# Designing an antibody against a Methanocella MoaD/ThiS family protein

The target is a MoaD/ThiS family protein from Methanocella: MAVCVDIVGYARSLFDRPRYSFEARRGFTLKGLMEELSKLARPDFRKRIYDAATGKMNEHIAVFINSREARSLRGLDTELKDGDVVTILPPMAGG

The starting antibody Fv, numbered sequentially along each chain: VH: EVHLLESGGNLVQPGGSLRLSCAASGFTDPLFIMSWVRQAPGKGLEWVSGVLVPNGKTDYADAVKGRFTITRDNSKNTLYLQMNSLRAEDTAIYYCAKMDILRYPLSFTSWGQGTLVTVSS VL: DIQMTQSPSSLSASVGDRVTITCQASQDILDDVAWYQQKPGKAPELRIYDASTLHTGVPSRFSGSGSGTDFTFTISSLQPEDIATYYCQQSYESPFTFGPGTKVDIK

This is the structural model for those sequences.
Amino acid sequence: MAVCVDIVGYARSLFDRPRYSFEARRGFTLKGLMEELSKLARPDFRKRIYDAATGKMNEHIAVFINSREARSLRGLDTELKDGDVVTILPPMAGG
Amino acid sequence: EVHLLESGGNLVQPGGSLRLSCAASGFTDPLFIMSWVRQAPGKGLEWVSGVLVPNGKTDYADAVKGRFTITRDNSKNTLYLQMNSLRAEDTAIYYCAKMDILRYPLSFTSWGQGTLVTVSS
Amino acid sequence: DIQMTQSPSSLSASVGDRVTITCQASQDILDDVAWYQQKPGKAPELRIYDASTLHTGVPSRFSGSGSGTDFTFTISSLQPEDIATYYCQQSYESPFTFGPGTKVDIK
């Protein structure tokens, strides 16, 4: 039972791997996933992607869950399910 | 199979405007970047602009910021480039190109045949 | 913006020769490099992505290597149909810049 995370472009510089897998437990949200990633990432993750201390995403980062942007769902509160693929890429403009 | 067909290239005077179109079909992935890439006669490739599908975020090369606008009509699968305040250095073949995100990360996997823009007095 | 340079700007080689083209990025871009082949009068075509992975259908005589700032594109045995200009492209961040190109001819 897994949620997979694909990391693309310069966001890969913040991690040792381009892909991670996490156990999909009941109530596991995108916020929970970002907190797990913050534990694996290099220090710049907090500034560039997600600040676990404030619970805030960088507004220029695009996060997709099965090719739907998380902002069009419930954002950080979106529940993740077994088989979900989360894609993290820096957005193009101004980012 | 992705097919891209550009149109709208023409001869135009400096300071003029032109709108390029790219008719697209055959997309099988919902997450990609559509771009314009240009090539001046006898010169190399230059990325001009792109739009992230599906969220519509755009970016531009510095040389064209404030003068060019990329847009996409989702209902017609058509990409546009509005080019204003044209200069002689904008003379080029303009390619429409699809950049993959997942399978071929941030690499251009499909290209049109290009449309020629000539900016000359 | 990330600047990409290429070397040489042009070369001529015989059929069967090994051809090597290099590309340098102005900063560390991991393995985020793609290589394109552009035949005269045609649009570019992807040959290599992620520095070393062959695109579908690309002949095995093409290869790529490198990481960080220095990248190499190799044709192990040049064929007549390989006459083209070759471009590297950084796939790390927008704007997705290209190298200036290397023109490859047969002598």
């Amino acid at each position: 039972m897994a949620v997979c995370v694909d990391i693309v472009g310069y966001a890969r510089s913040l991690f040792d791997r381009p892909r991670y897998s996490f156990e999909a437990r009941r109530g596991f949200t995108l916020k929970g996933l970002m907190e797990e990633l913050s534990k694996l990432a290099r220090p710049d993750f907090r500034k560039r992607i997600y600040d676990a201390a404030t619970g805030k995403m960088n507004e220029h980062i695009a996060v997709f869950i099965n090719s739907r942007e998380a902002r069009s769902l419930r954002g950080l509160d979106t529940e993740l399910k077994d088989g979900d693929v989360v894609t993290i890429l820096p957005p193009m403009a101004g980012g | 199979e992705v097919h891209l067909l550009e149109s709208g290239g023409n001869l135009v005077q400096p300071g003029g405007s032109l709108r390029l179109s790219c008719a697209a079909s055959g997309f099988t992935d919902p997450l990609f970047i559509m771009s314009w890439v240009r090539q001046a006669p006898g010169k190399g490739l230059e990325w001009v602009s792109g739009v992230l599908v599906p969220n519509g975020k755009t970016d531009y090369a510095d040389a064209v910021k404030g003068r060019f606008t990329i847009t996409r009509d989702n209902s017609k699968n058509t990409l546009y480039l509005q080019m204003n305040s044209l200069r002689a250095e904008d003379t080029a073949i303009y390619y429409c190109a699809k950049m993959d995100i997942l399978r071929y990360p941030l690499s251009f996997t499909s290209w049109g045949q290009g449309t020629l823009v000539t900016v000359s007095s | 913006d990330i600047q990409m340079t290429q070397s040489p700007s042009s070369l001529s080689a015989s059929v069967g020769d090994r051809v090597t083209i290099t590309c340098q990025a102005s900063q560390d871009i991991l393995d985020d490099v793609a290589w394109y082949q552009q035949k005269p009068g045609k649009a570019p075509e992807l040959r290599i992505y992620d520095a070393s992975t062959l695109h579908t259908g690309v002949p095995s005589r093409f290869s790529g290597s490198g990481s960080g700032t220095d990248f190499t594109f190799t044709i192990s045995s040049l064929q007549p149909e390989d006459i083209a200009t070759y471009y590297c492209q950084q796939s790390y961040e927008s704007p997705f810049t290209f190298g200036p190109g290397t023109k490859v001819d047969i002598k």

All structures and effects described here are a model's predictions, untested by experiment.

## 1. What does Y to H at light-chain position 92 do?

Y92, in CDR-L3, packs against target Y10, shares a backbone hydrogen bond with it, and hydrogen-bonds to target S13. Predicted binding is about unchanged, so the starting design remains the running best. Histidine keeps both Y10 contacts, which suggests the lost S13 bond is dispensable.

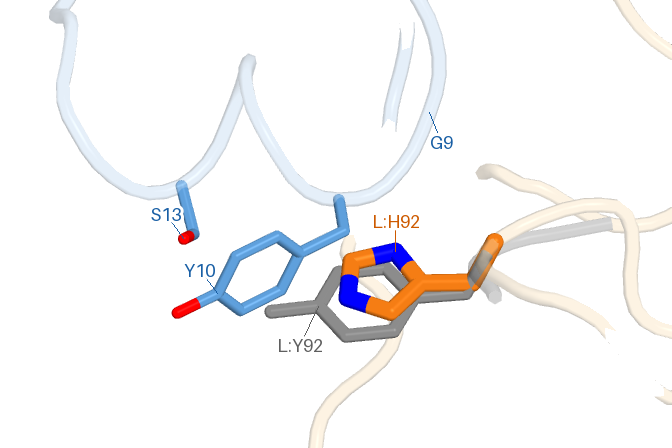
Light-chain Y to H at position 92 beside target Y10 and S13, with old side chains gray, new ones orange and target residues blue. These views use one predicted model apiece and draw its polar contacts as dashes; the text follows the consensus of the predictions, so the two can differ.

## 2. How does L to P at heavy-chain position 52 fare?

L52, in CDR-H2, rests on the target's hydrophobic F64, L89 and M92. The mutant is a poorer predicted binder and is dropped. Proline misses L89, and nearby heavy-chain residues lose contacts, including N55's hydrogen bond to target E69. In this sequence context, proline may unsettle the loop.

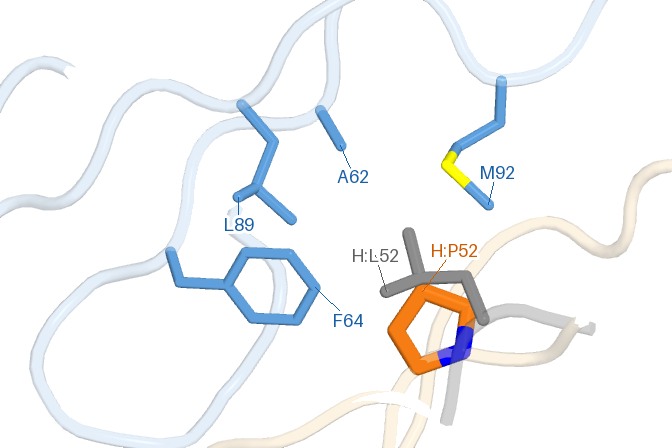
Heavy-chain L to P at position 52, near target F64, L89 and M92.

## 3. What about K to E at heavy-chain position 57, with T to F at 58?

K57 sits near the like-charged target R71, while T58 grazes target M92 and A93. Predicted binding holds steady, and neither mutation is kept. Glutamate removes the repulsion but hardly reaches R71. Phenylalanine packs on target G94, a gain perhaps offset by heavy-chain L52 leaving target M92.

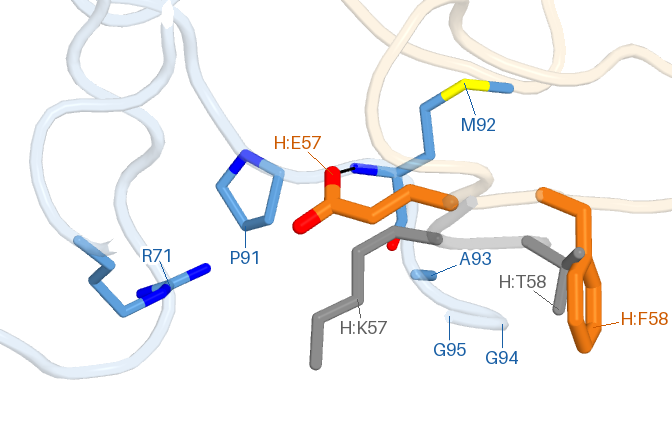
Heavy-chain K to E at position 57 and T to F at 58, near target R71, M92 and G94.

## 4. What comes of P to D at heavy-chain position 54, with I to L at 101?

P54 lies against target F64, and I101, in CDR-H3, against target V8 and L89. The pair is predicted to diminish binding sharply and is discarded. The model cannot place the antibody reliably, leaving no contacts to interpret. A charge beside F64 could be costly, but either mutation may be responsible.

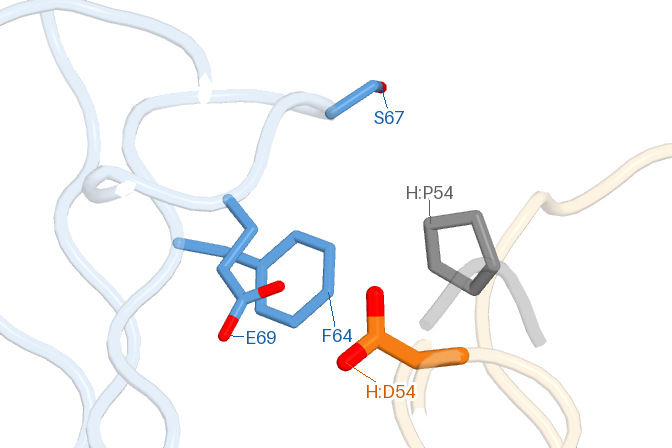
Heavy-chain P to D at position 54, near target F64, S67 and E69.

## 5. How do T to S at heavy-chain position 58 and S to T at light-chain position 91 fare?

T58 only brushes target M92 and A93, as S91 does target G9. The mutant is a comparable predicted binder, and the running best stands. Both contacts remain faint, so moving a methyl group at these margins probably matters little.

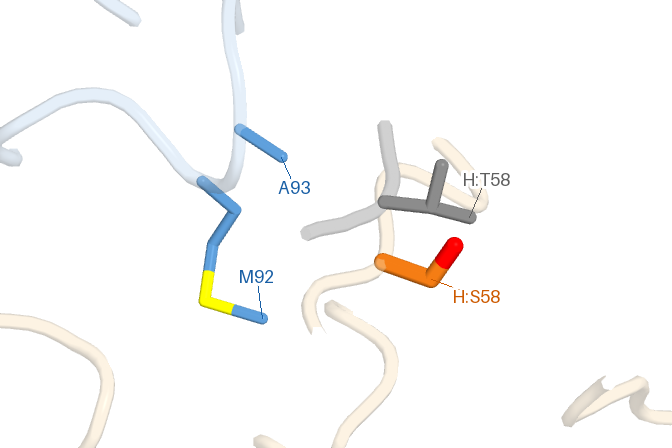
Heavy-chain T to S at position 58, near target M92 and A93.

## 6. What about P to L at heavy-chain position 54, with I to L at 101?

Again, P54 starts on target F64 and I101 on target V8 and L89. This is a far poorer predicted binder and is set aside. L54 still meets F64, while L101 keeps L89 but loses V8. Both this mutant and mutant 4 remove a rigid proline and change the branching at 101, so the two possible causes cannot be separated.

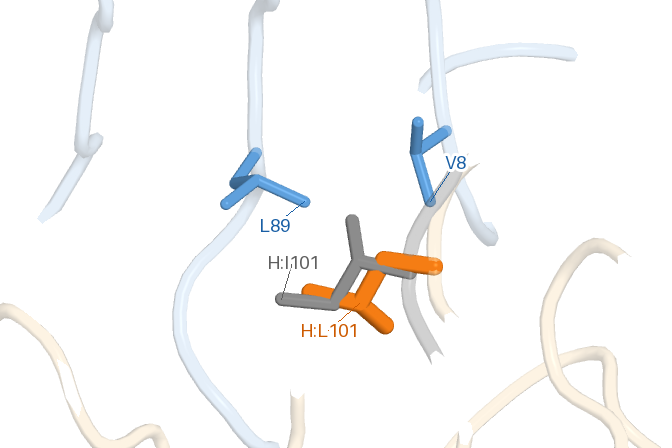
Heavy-chain I to L at position 101, near target V8 and L89.

## 7. What does N to F at heavy-chain position 55 do?

N55, in CDR-H2, packs against target E69 and hydrogen-bonds to it. The mutation is predicted to diminish binding greatly and is rejected. No trustworthy binding arrangement emerges, though a bulky ring with no hydrogen-bond donor is plausibly a bad neighbor for a carboxylate.

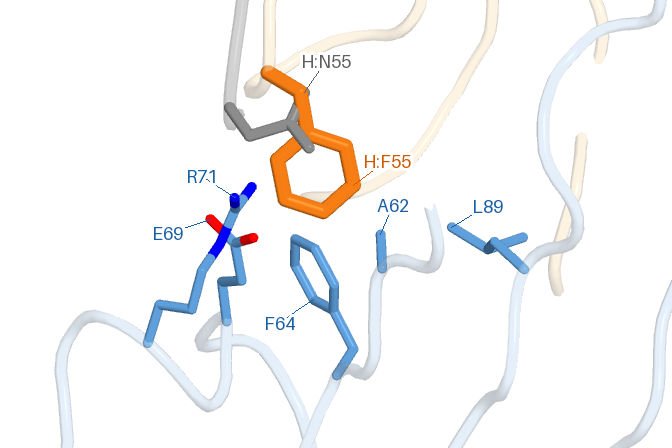
Heavy-chain N to F at position 55, near target F64, E69 and R71.

## 8. How does L to M at heavy-chain position 31 fare?

L31, in CDR-H1, covers F64 and T87 on the target's strands. Predicted binding barely moves, so leucine stays. Methionine covers the same residues, suggesting that either medium-sized hydrophobic side chain will do.

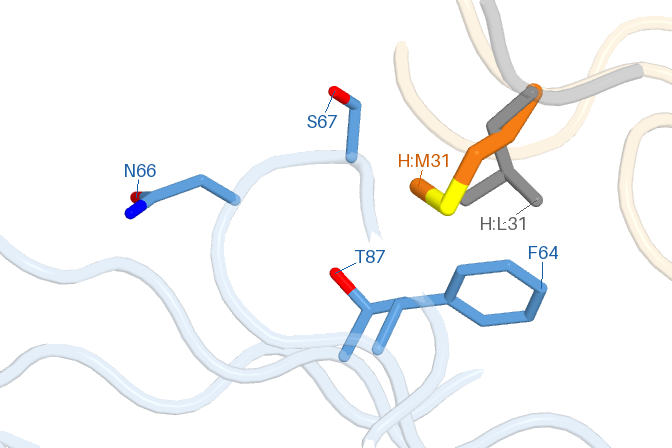
Heavy-chain L to M at position 31, near target F64 and T87.

## 9. What comes of N to L at heavy-chain position 55?

The amide of N55 hydrogen-bonds to target E69. The mutant is a poorer predicted binder and is not kept. Leucine still packs on E69 but cannot bond to it, and heavy-chain L52 slips off target M92. Roughly matching asparagine's size seems insufficient.

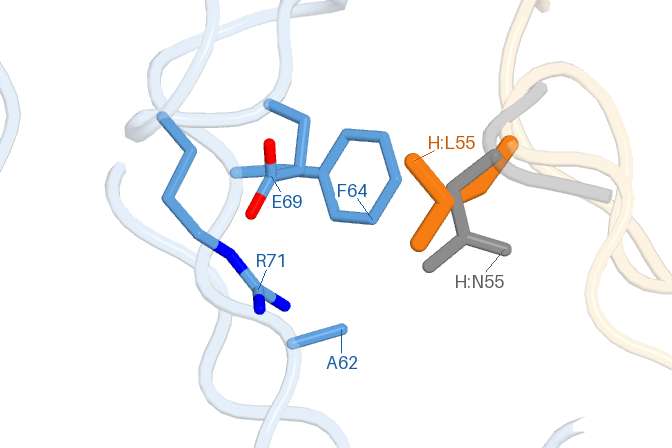
Heavy-chain N to L at position 55, near target F64 and E69.

## 10. What about N to D at heavy-chain position 55?

Here an acid of nearly the same shape replaces the amide that bonds to target E69. This is predicted to diminish binding, so the starting design remains the running best. Aspartate packs on target F64 but puts a negative charge near E69. All three replacements lack asparagine's side-chain donor, a likely shared weakness.

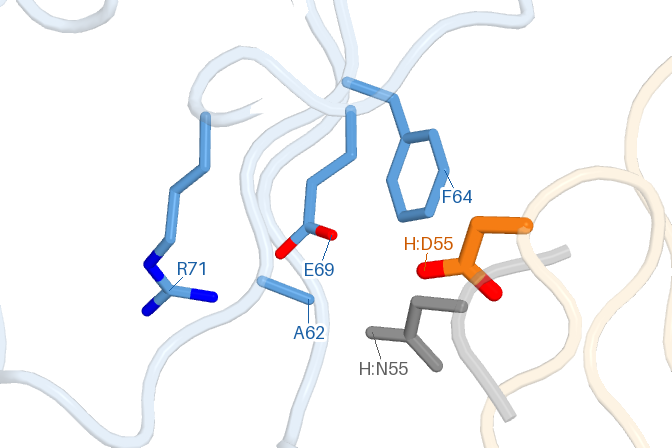
Heavy-chain N to D at position 55, near target F64 and E69.

## 11. How do P to L at heavy-chain position 30 and S to G at light-chain position 94 fare?

P30, in CDR-H1, packs on target S67, while S94, in CDR-L3, skims target M92. The mutant is a better predicted binder and becomes the running best.

Leucine keeps the S67 contact, and the new glycine forms a backbone hydrogen bond with the target's own G94. Light-chain E93 gains packing on target Y10 and a salt bridge to target R48, and heavy-chain W47 meets target A93. Glycine's flexibility may let CDR-L3 settle closer, though neither mutation is tested alone.

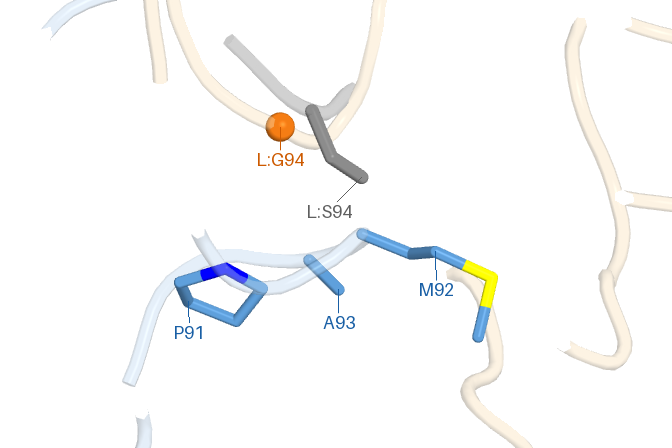
Light-chain S to G at position 94, near target P91, M92 and A93.

## 12. What about I to V at heavy-chain position 33, with D to N at light-chain position 32?

I33, in CDR-H1, packs on target M92, and D32, in CDR-L1, forms a salt bridge with target R12. Together the mutations are predicted to diminish binding, and both are dropped. Asparagine trades the bridge for packing and a hydrogen bond at target G9's backbone. Valine scarcely reaches M92, which heavy-chain D59 also leaves. Thinner packing around that methionine may be the cost, but the pairing leaves this uncertain.

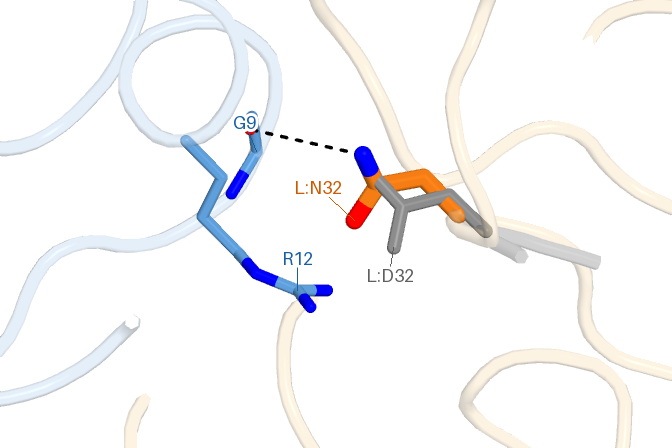
Light-chain D to N at position 32, near target G9 and R12.

## 13. What comes of L to F at heavy-chain position 30, with K to N at 57?

L30 rests on target S67, and K57 now just grazes target M92. Predicted binding is similar, and the running best stands. Phenylalanine spreads across target N66, S67 and V85, while N57 makes only faint contacts. Light-chain E93 loses its bridge to target R48, perhaps canceling any gain.

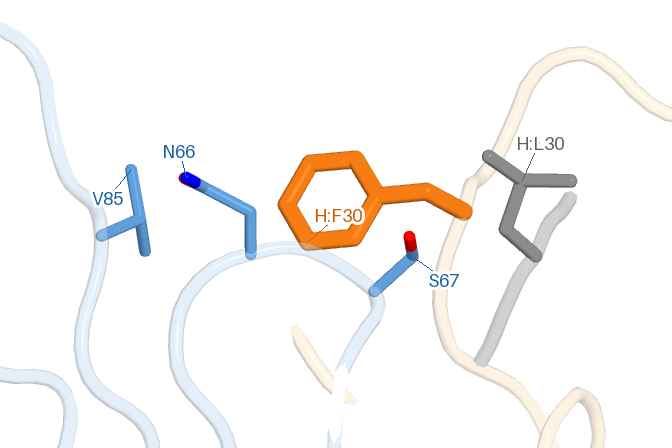
Heavy-chain L to F at position 30, near target N66, S67 and V85.

## 14. How do D to Y at heavy-chain position 59 and I to V at 101 fare?

D59, in CDR-H2, lies against target M92 and A93, and I101 against target L89. The mutant is an equivalent predicted binder and is not adopted. Tyrosine adds target P91, but the shorter valine hardly touches L89, so the two may offset each other.

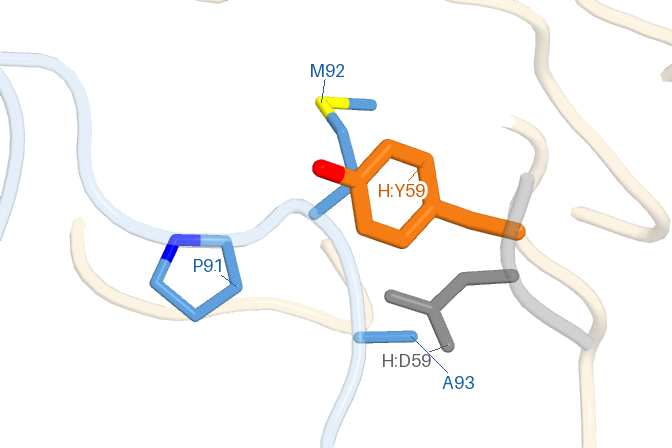
Heavy-chain D to Y at position 59, near target P91, M92 and A93.

## 15. What about L to P at heavy-chain position 52, with T to S at light-chain position 53?

L52 now packs on target F64 and L89, while T53, in CDR-L2, has no lasting target contact. The pair is predicted to boost binding, and both mutations join the running best.

Proline contacts F64 and target M92, heavy-chain I33 takes over L89, and heavy-chain P54 moves from F64 to target S67. Heavy-chain N55 loses its bond to target E69, and S53 stays clear of the target. The same proline hurt in mutant 2, so its effect may depend on the mutations from mutant 11 or on the serine. The contacts do not settle which.

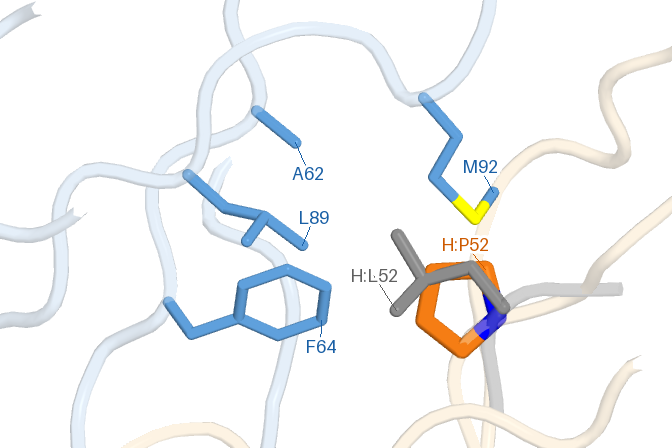
Heavy-chain L to P at position 52, near target F64, L89 and M92.

## 16. What does D to L at light-chain position 32 do?

D32 forms a salt bridge with R12, on a target helix. The mutant is a better predicted binder and takes over as the running best. Leucine packs on target G9 and R12, and light-chain D31 also loses its R12 bridge. Exposed salt bridges compete with water, so nonpolar packing along arginine's long side chain may be worth more here. The polar asparagine of mutant 12 did not pack on R12.

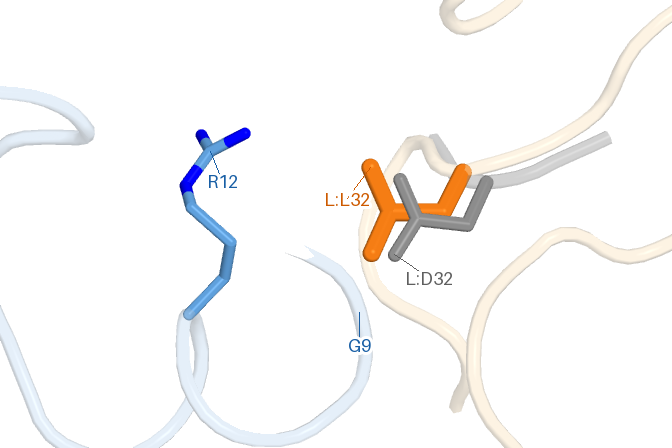
Light-chain D to L at position 32, near target G9 and R12.

## 17. How do L to S at heavy-chain position 30 and D to Y at light-chain position 31 fare?

By now L30 only brushes target S67, as D31 does target R12. Predicted binding stays level, and neither mutation is kept. Serine's contact is just as faint. Tyrosine hydrogen-bonds to R12 and light-chain D50 gains a bridge to it, but extra polar bonds to this arginine seem to add little.

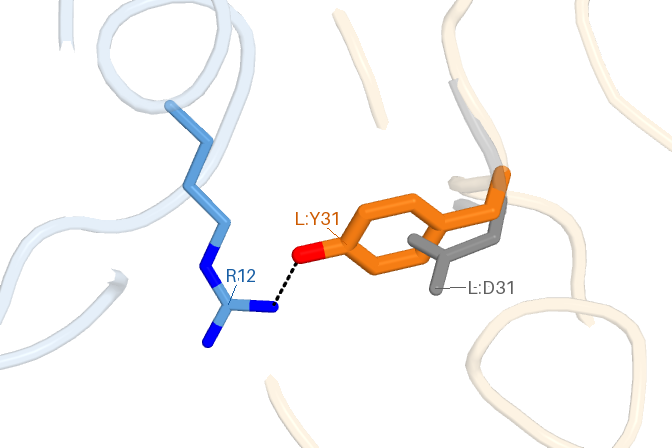
Light-chain D to Y at position 31, near target R12.

## What this target wants

The best design overall is mutant 16, a far better predicted binder than the start, with a confidently modeled interface. It carries heavy-chain P to L at position 30 and L to P at 52, plus light-chain D to L at 32, T to S at 53 and S to G at 94.

Its sequence is: VH: EVHLLESGGNLVQPGGSLRLSCAASGFTDLLFIMSWVRQAPGKGLEWVSGVPVPNGKTDYADAVKGRFTITRDNSKNTLYLQMNSLRAEDTAIYYCAKMDILRYPLSFTSWGQGTLVTVSS VL: DIQMTQSPSSLSASVGDRVTITCQASQDILDLVAWYQQKPGKAPELRIYDASSLHTGVPSRFSGSGSGTDFTFTISSLQPEDIATYYCQQSYEGPFTFGPGTKVDIK

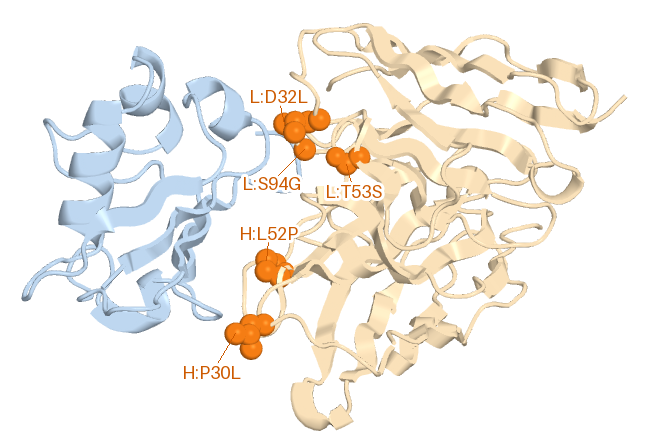
The final complex, with the target pale blue, the antibody pale orange and side chains that differ from the start as orange spheres.

The predictions favor hydrophobic cover over target F64, T87, L89 and M92. Heavy-chain position 31 takes leucine or methionine, with isoleucine at 33 and 101 and, in this context, proline at 52. Heavy-chain W47 and D59 sit against target M92 and A93.

On the light chain, they favor leucine at 32 against target G9 and R12, and a ring at 92 against target Y10. Glutamate at 93 pairs with target R48, and glycine at 94 bonds to the target's backbone.

They disfavor aspartate, leucine or phenylalanine in place of heavy-chain N55, although the best design lacks its bond to target E69. They also argue against changing heavy-chain P54 and I101 together, and against pairing heavy-chain V33 with light-chain N32. Heavy-chain positions 30, 57 and 58 appear more forgiving.